Mutations in a minibinder against a Hamiltonella PAS domain-containing protein

Target, a PAS domain-containing protein from Hamiltonella (possibly a single domain of it): MSQMHFNPKDISNQIIYHLTPHPHPHHIRDKVSRYLYMNPAMAELLNVPKGVPVEGKRLSEIKTDTSEFFEGIKKQEERVIQKETAVSLLITANFGKENRLQPYIFDIHPFFDETGQLVGTLAEARQCQFFSLLDYIQGKSPKTLGSFDEREIKVL

Starting minibinder, 74 residues: MKKPFAFAIEDGYLDIIGIKLDPELMTLEESEVILEVFRFVQDLVNSNPKFSDENRKEVSDLVDYATKMINDKQ

Computed backbone of the complex, before any changes:
């Protein structure tokens, strides 16, 4: 006998298998911007205490340096869902175990389940490497910025 | 407590979600990080004609603000 069920909170084990060891922070949120999944790299970035569950919580409920921006972030996630298009957030806050002020880029995309139904958003965060860009700028004109790696310059 | 900032940026679209900077609570090093970020955004909006002149003005004002913040600490 086979058992068939569909649950909007179910995330494919294959996705979790690949995201959990991923060095870049990732999270998945539902259509009302509540967490469905957060990988260890994201928990470390946001300084979420070990063992504290985030599933079902909003960003505003986990008390991070970015939590006060939850309503503005939720509005952007609503745009991602409504238009089925990606948005990049440039967020500068005290991140990581050093709790140091530093910039990150969060790329937010529509997230679909295995049946093709839109269930929320998937985000990946990467540290913005402005320092490397600034070193390059000091030796070159501003127009040479476009020659950098697309991920470092054209996150937008 | 220092307050972060967040921008939403896509091709030709800039939304300033929040900026809550307190110069009295920021070190010079932190202020330099802020200026680097604002200059990065300025280069993005200036290099792409799809962004509005209003966006360019907004970002230019942020760069000027961060520059003054640094100068006042030196």
């Amino acid at each position: 006998m086979s058992q068939m069920h569909f649950n909007p909170k179910d995330i494919s084990n294959q996705i979790i298998y690949h995201l959990t060891p991923h060095p870049h922070p990732h999270h998945i949120r539902d259509k009302v911007s509540r967490y469905l999944y957060m990988n260890p790299a994201m928990a470390e970035l946001l300084n979420v205490p070990k063992g504290v569950p985030v599933e079902g919580k909003r960003l505003s409920e986990i008390k991070t340096d970015t939590s006060e921006f939850f309503e503005g972030i939720k509005k952007q996630e609503e745009r991602v869902i409504q238009k089925e298009t990606a948005v990049s957030l440039l967020i500068t806050a005290n991140f990581g175990k050093e709790n140091r002020l530093q910039p990150y880029i969060f790329d937010i995309h529509p997230f679909f389940d295995e049946t093709g139904q839109l269930v929320g958003t998937l985000a990946e965060a990467r540290q913005c490497q402005f320092f490397s860009l600034l070193d390059y700028i000091q030796g070159k004109s501003p127009k040479t910025l476009g020659s950098f790696d697309e991920r470092e310059i054209k996150v937008l | 407590m220092k307050k972060p900032f967040a921008f939403a940026i896509e091709d030709g679209y800039l939304d300033i979600i929040g900026i809550k900077l307190d110069p009295e609570l920021m070190t010079l090093e932190e202020s330099e990080v802020i200026l680097e970020v604002f200059r990065f955004v300025q280069d993005l909006v200036n290099s792409n004609p799809k962004f509005s002149d209003e966006n360019r003005k907004e970002v230019s004002d942020l760069v000027d603000y961060a520059t003054k913040m640094i100068n006042d600490k030196q």

The site combined a target strand with a neighboring helix. The binder's first strand paired with the target's through backbone hydrogen bonds from binder Phe5, Phe7 and Ile9 to target Thr92, Leu90 and Ser88. Side chains from both binder strands met Phe69, Gln76 and Arg79 on the target helix, while the binder's first helix covered a hydrophobic surface that included target Leu90, Leu101, Pro103 and Phe130. All structures and binding effects described here were predicted by a model, not measured.

Variant 1. D11F with M26R left predicted binding about level with the start. Both positions lay in binder loops. Neither Asp11 nor Phe11 held a steady contact, and Arg26 only grazed target Leu101, as Met26 had. The binder shifted and its Ala6 lost contact with target Phe69. The start remained the running best.

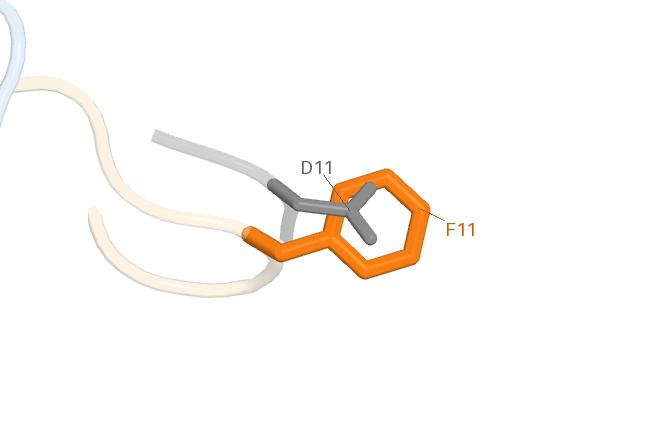
D11F, with the old side chain in gray and the new in orange; target residues, otherwise blue, are too distant to be drawn. Dashes in these pictures mark polar contacts in a single prediction; the text goes by what most predictions agree on, which may be fewer bonds.

Variant 2. M1S with E36G came out ahead in the prediction and became the running best. Binder Met1 had lacked a steady partner, whereas the small, polar Ser1 hydrogen-bonded to target Asp65 and Asn94. In the binder's first helix, position 36 brushed target Phe130 both before and after. The new hydrogen bonds may have helped, but the pose also moved, and neither mutation was tested alone.

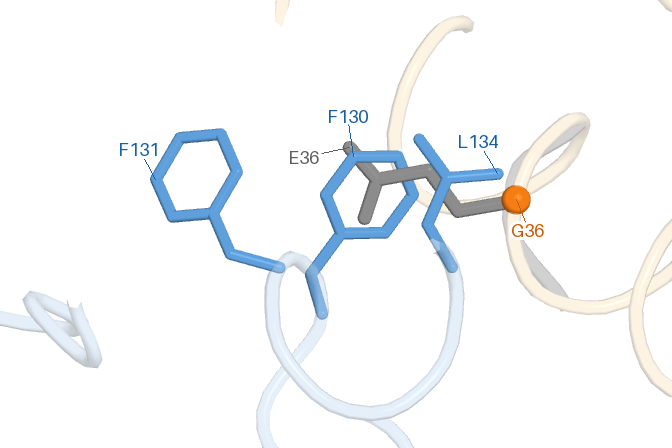
E36G beside target Phe130, Phe131 and Leu134.

Variant 3. R39M made no appreciable difference to predicted binding and was not kept. Arg39, on the binder's first helix, had no lasting target contact, while Met39 rested against target Ile153 and Lys154. Added contact alone was evidently not enough.

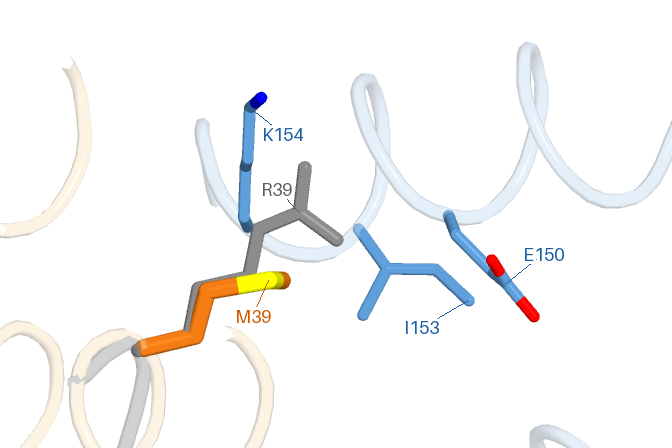
R39M with target Glu150, Ile153 and Lys154, the old binder overlaid on the new pose.

Variant 4. Y13E roughly tied with the running best in the prediction and was set aside. On the binder's second strand, Tyr13 had hydrogen-bonded to target Gln76 and lain against both Gln76 and Arg79. Glu13 scarcely reached that arginine, but binder Asp15 gained a salt bridge to it, which may have offset the loss of the ring.

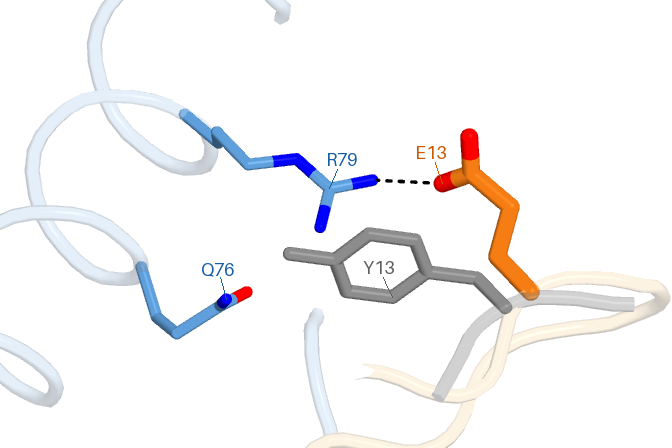
Y13E near target Gln76 and Arg79.

Variant 5. E32V was predicted to stabilize the complex and joined M1S and E36G in the running best. Neither Glu32 nor Val32, on the binder's first helix, touched the target consistently. The binder repositioned, and its Ser1 lost the hydrogen bond to target Asp65, so the contacts did not explain the gain. Removing a charge near a partly hydrophobic surface was one possible reason.

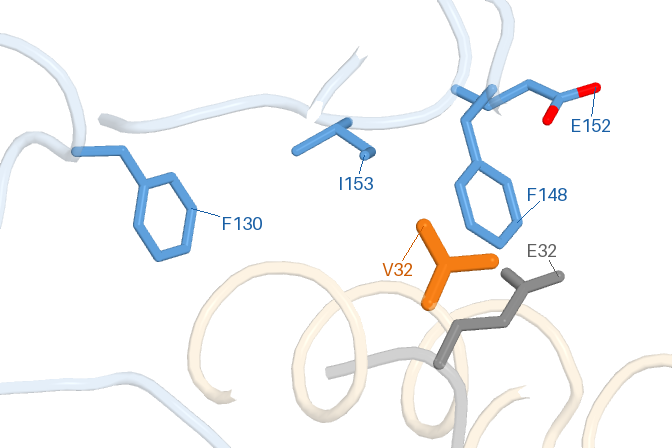
E32V with target Phe130, Phe148, Glu152 and Ile153.

Variant 6. L44V with N48S was about neutral in the prediction, and neither was retained. Leu44, on the binder's first helix, had no steady contact in the running best, whereas Val44 met target Leu156. Binder loop position 48 stayed unengaged. A salt bridge also appeared between binder Lys20 and target Glu68, without a net benefit.

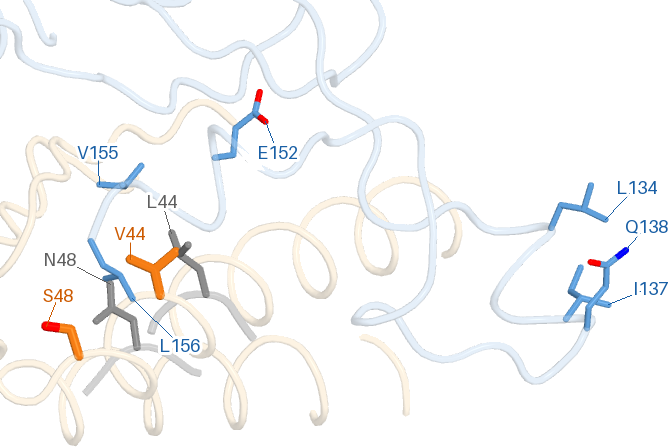
L44V and N48S with target residues including Leu134, Ile137, Val155 and Leu156.

Variant 7. E10T with I19F gave a comparable predicted binder, leaving the running best unchanged. On the binder's first strand, Thr10 traded the Glu10 salt bridge with target Arg79 for packing against target Val87. On the second, Phe19 just reached target Phe69, where Ile19 had made no steady contact. Binder Ile17 moved from target Phe69 to Leu89, and binder Val32 met target Ser132. These exchanges may have roughly cancelled.

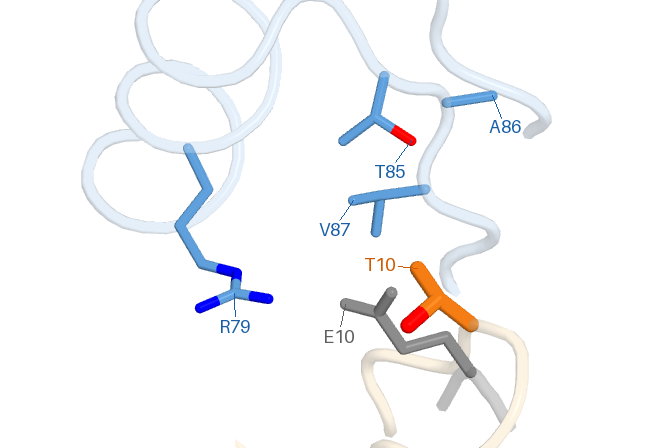
E10T beside target Arg79, Thr85, Ala86 and Val87.

Variant 8. V37L with F40V fell far behind in the prediction and was dropped. On the binder's first helix, Val37 had nestled among target Leu90, Pro103 and Phe130; the longer Leu37 touched target Thr92 and Pro103. Binder Phe40 had also leaned on target Phe130, but Val40 met target Tyr136 instead. Target Leu90 lost binder Ile9 and gained binder Phe5. Enlarging one side chain while shrinking its neighbor probably spoiled a close hydrophobic fit, although their effects could not be separated.

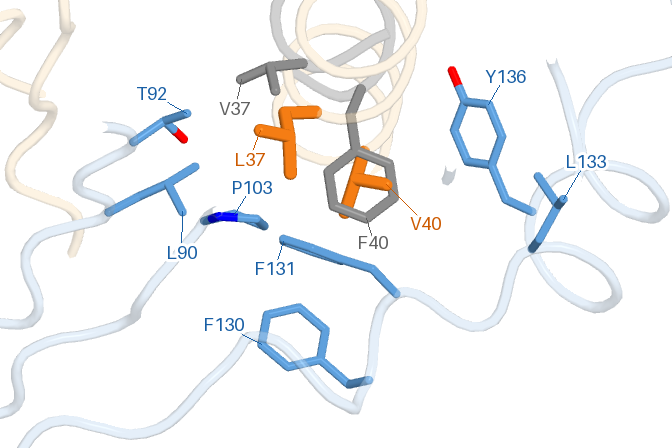
V37L and F40V with target residues including Leu90, Thr92, Pro103, Phe130 and Tyr136.

Variant 9. F7Y with D43F produced a poorer predicted binder and was discarded. Binder Tyr7 preserved the backbone hydrogen bond to target Leu90 but lost the packing that Phe7 had made there. On the binder's first helix, Asp43 had skimmed target Lys143, and Phe43 found no steady partner. A hydroxyl may have been unwelcome beside the nonpolar leucine, though the unpartnered phenylalanine could also have contributed.

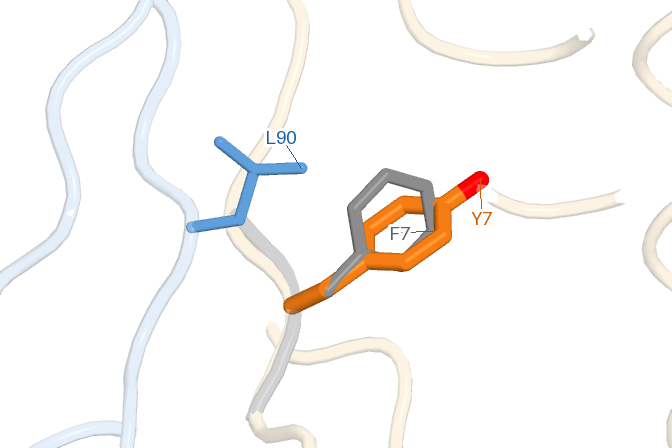
F7Y next to target Leu90.

Variant 10. P4K came out ahead in the prediction and was carried into the running best. At the start of the binder's first strand, Pro4 had rested against target Asp65, Phe69 and Ala93. Lys4 kept those contacts, formed salt bridges with target Asp65 and Glu68, and hydrogen-bonded to the Asp65 backbone. Binder Ser1 also regained hydrogen bonding to that aspartate, and binder Lys20 paired with target Glu68. Lysine probably suited this spot because its hydrocarbon stem could pack while its positive tip reached the acidic residues.

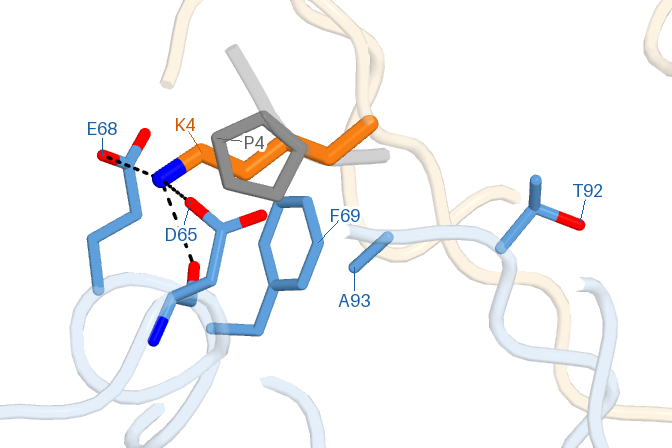
P4K among target Asp65, Glu68, Phe69, Thr92 and Ala93.

Variant 11. F7G with D11T was predicted to destabilize the complex severely and was rejected. Binder Gly7 still made the backbone hydrogen bond to target Leu90 but had no side chain to cover it. Binder Asp11 by now had a backbone hydrogen bond to target Val155, which Thr11 lost. Among other changes, binder Phe5 moved its packing from target Thr92 to Leu90. A cavity and a more flexible strand were plausible causes, alongside the lost loop contact.

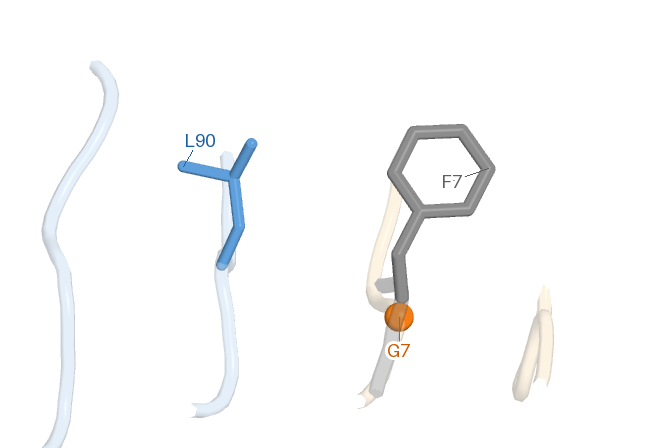
F7G next to target Leu90.

Variant 12. V33I left the prediction essentially unchanged and was not adopted. On the binder's first helix, both Val33 and Ile33 sat against target Pro103, suggesting room for an extra carbon but little use for it.

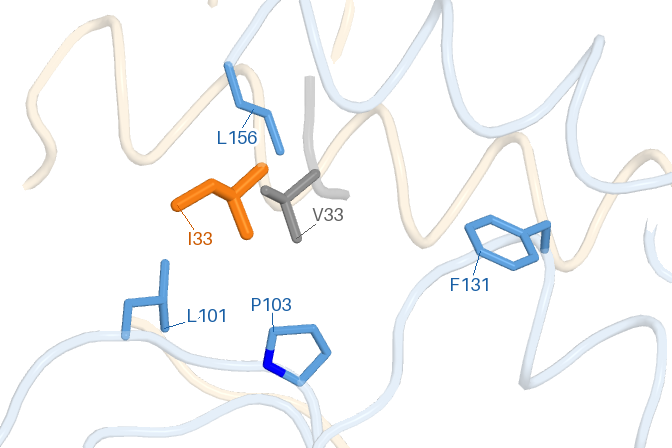
V33I with target Leu101, Pro103, Phe131 and Leu156.

Variant 13. A6W with R39S came out behind in the prediction, so the running best stood. On the binder's first strand, Ala6 had fitted against target Phe69 and Ile91, and Trp6 additionally reached target Thr66 and Ile73. Binder Ser39 touched target Pro142, as Arg39 now did, while binder Ser1 lost a hydrogen bond to target Asp65. Despite its wider reach, tryptophan may have crowded the space between the target's helix and strand; a cost from R39S could not be excluded.

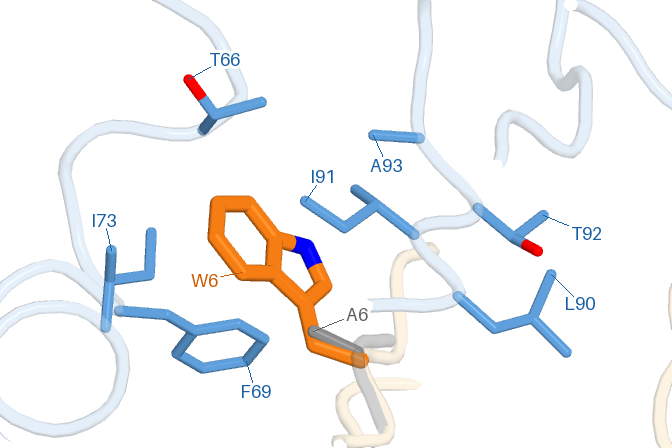
A6W among target residues including Thr66, Phe69, Ile73 and Ile91.

Variant 14. With I70V, predicted binding stayed about the same, and the mutation was left out. On the binder's second helix, both Ile70 and Val70 lay against target Tyr136, so the shorter hydrophobic side chain apparently sufficed.

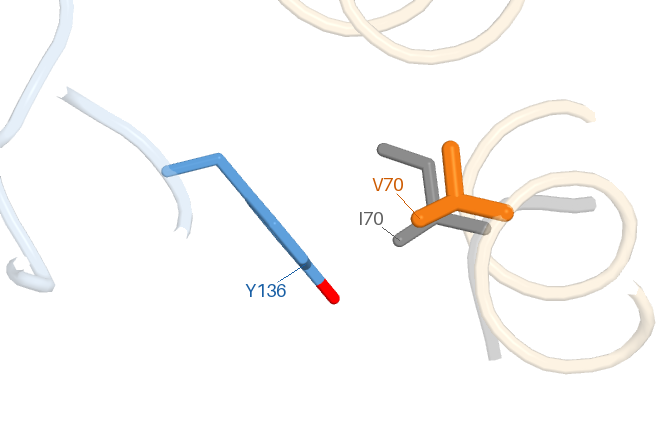
I70V beside target Tyr136.

Variant 15. R39L came out about even in the prediction and was not carried forward. Binder Leu39 kept the contact Arg39 had made with target Pro142, while binder Glu10 slipped off target Val87. Together with R39M, this suggested that the positive charge at position 39 mattered little.

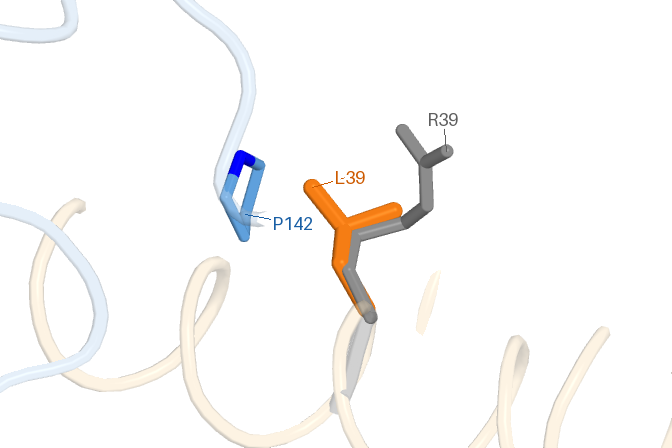
R39L beside target Pro142.

Variant 16. F7N with D11I made a much poorer predicted binder and was discarded. Binder Asn7 lost both the packing and the backbone hydrogen bond that Phe7 had made with target Leu90, and binder Ile11 lost the backbone bond to target Val155. The pose changed: binder Ser1 and Lys4 gave up hydrogen bonds to target Asp65, while binder Leu14 settled against target Ser88 and Leu89. A small polar residue at position 7 may have loosened the strand pairing, but the loop mutation again confounded the comparison.

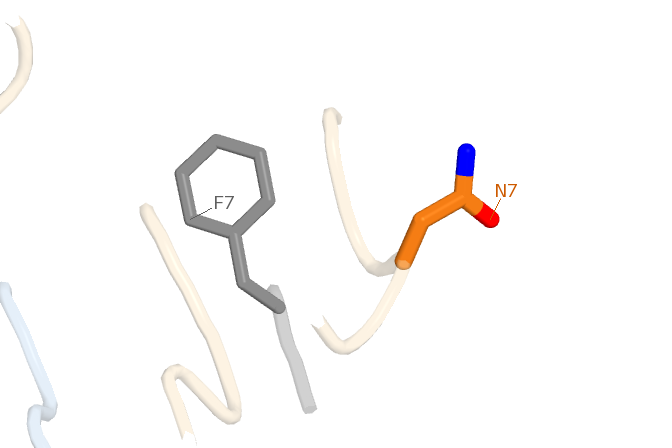
F7N, the old binder overlaid on the new pose, with no target residue near enough to be drawn.

Variant 17. A8F with D11K was predicted to destabilize the complex strongly and was not kept. On the binder's first strand, Ala8 had touched target Gln76; Phe8 also reached target Arg79, Val87 and Leu89, while binder Tyr13 lost its hold on target Gln76. Binder Lys11 lost the backbone bond to target Val155 and placed a positive charge near target Lys154. Crowding by the ring, charge repulsion or both could have been responsible.

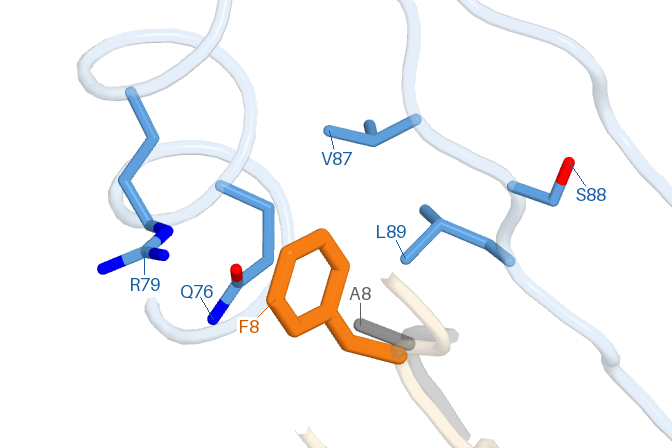
A8F among target Gln76, Arg79, Val87, Ser88 and Leu89.

The overall best was variant 10, which carried M1S, P4K, E32V and E36G. It came out far ahead of the start in the prediction, and its interface was modelled with confidence.

Final sequence: SKKKFAFAIEDGYLDIIGIKLDPELMTLEESVVILGVFRFVQDLVNSNPKFSDENRKEVSDLVDYATKMINDKQ

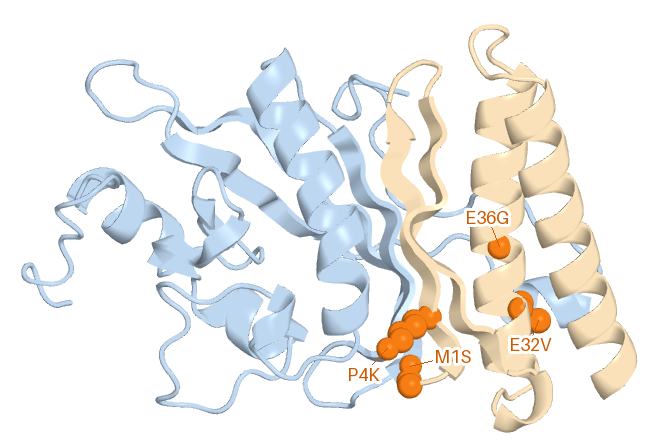
The final complex, with the target in pale blue, the binder in pale orange and the side chains that differ from the start as orange spheres.

Against this target, the predictions favored a binder strand paired with target Ser88, Leu90 and Thr92, with binder Phe7 covering the leucine and small alanines at binder positions 6 and 8. On the binder's first helix, they favored Val37 and Phe40 against the hydrophobic surface around target Phe130. These preferences came from paired mutations, so individual contributions remained uncertain.

The clearest single preferences were for binder Lys4, facing target Asp65 and Glu68, and for valine over glutamate at binder position 32, which in the final model lay against target Phe131, Leu133 and Tyr136. Binder Ser1 and Gly36 were favored as a pair, while positions 13, 33, 39 and 70 tolerated the single mutations tried.

The predictions disfavored variants that made binder Phe7 smaller or more polar, put large rings at positions 6 or 8, or resized positions 37 and 40 together. A positive charge near target Lys154 was also suspect. Overall, they favored preserving the strand pairing and its closely fitted hydrophobic side chains, with a complementary charge at the acidic edge of the site.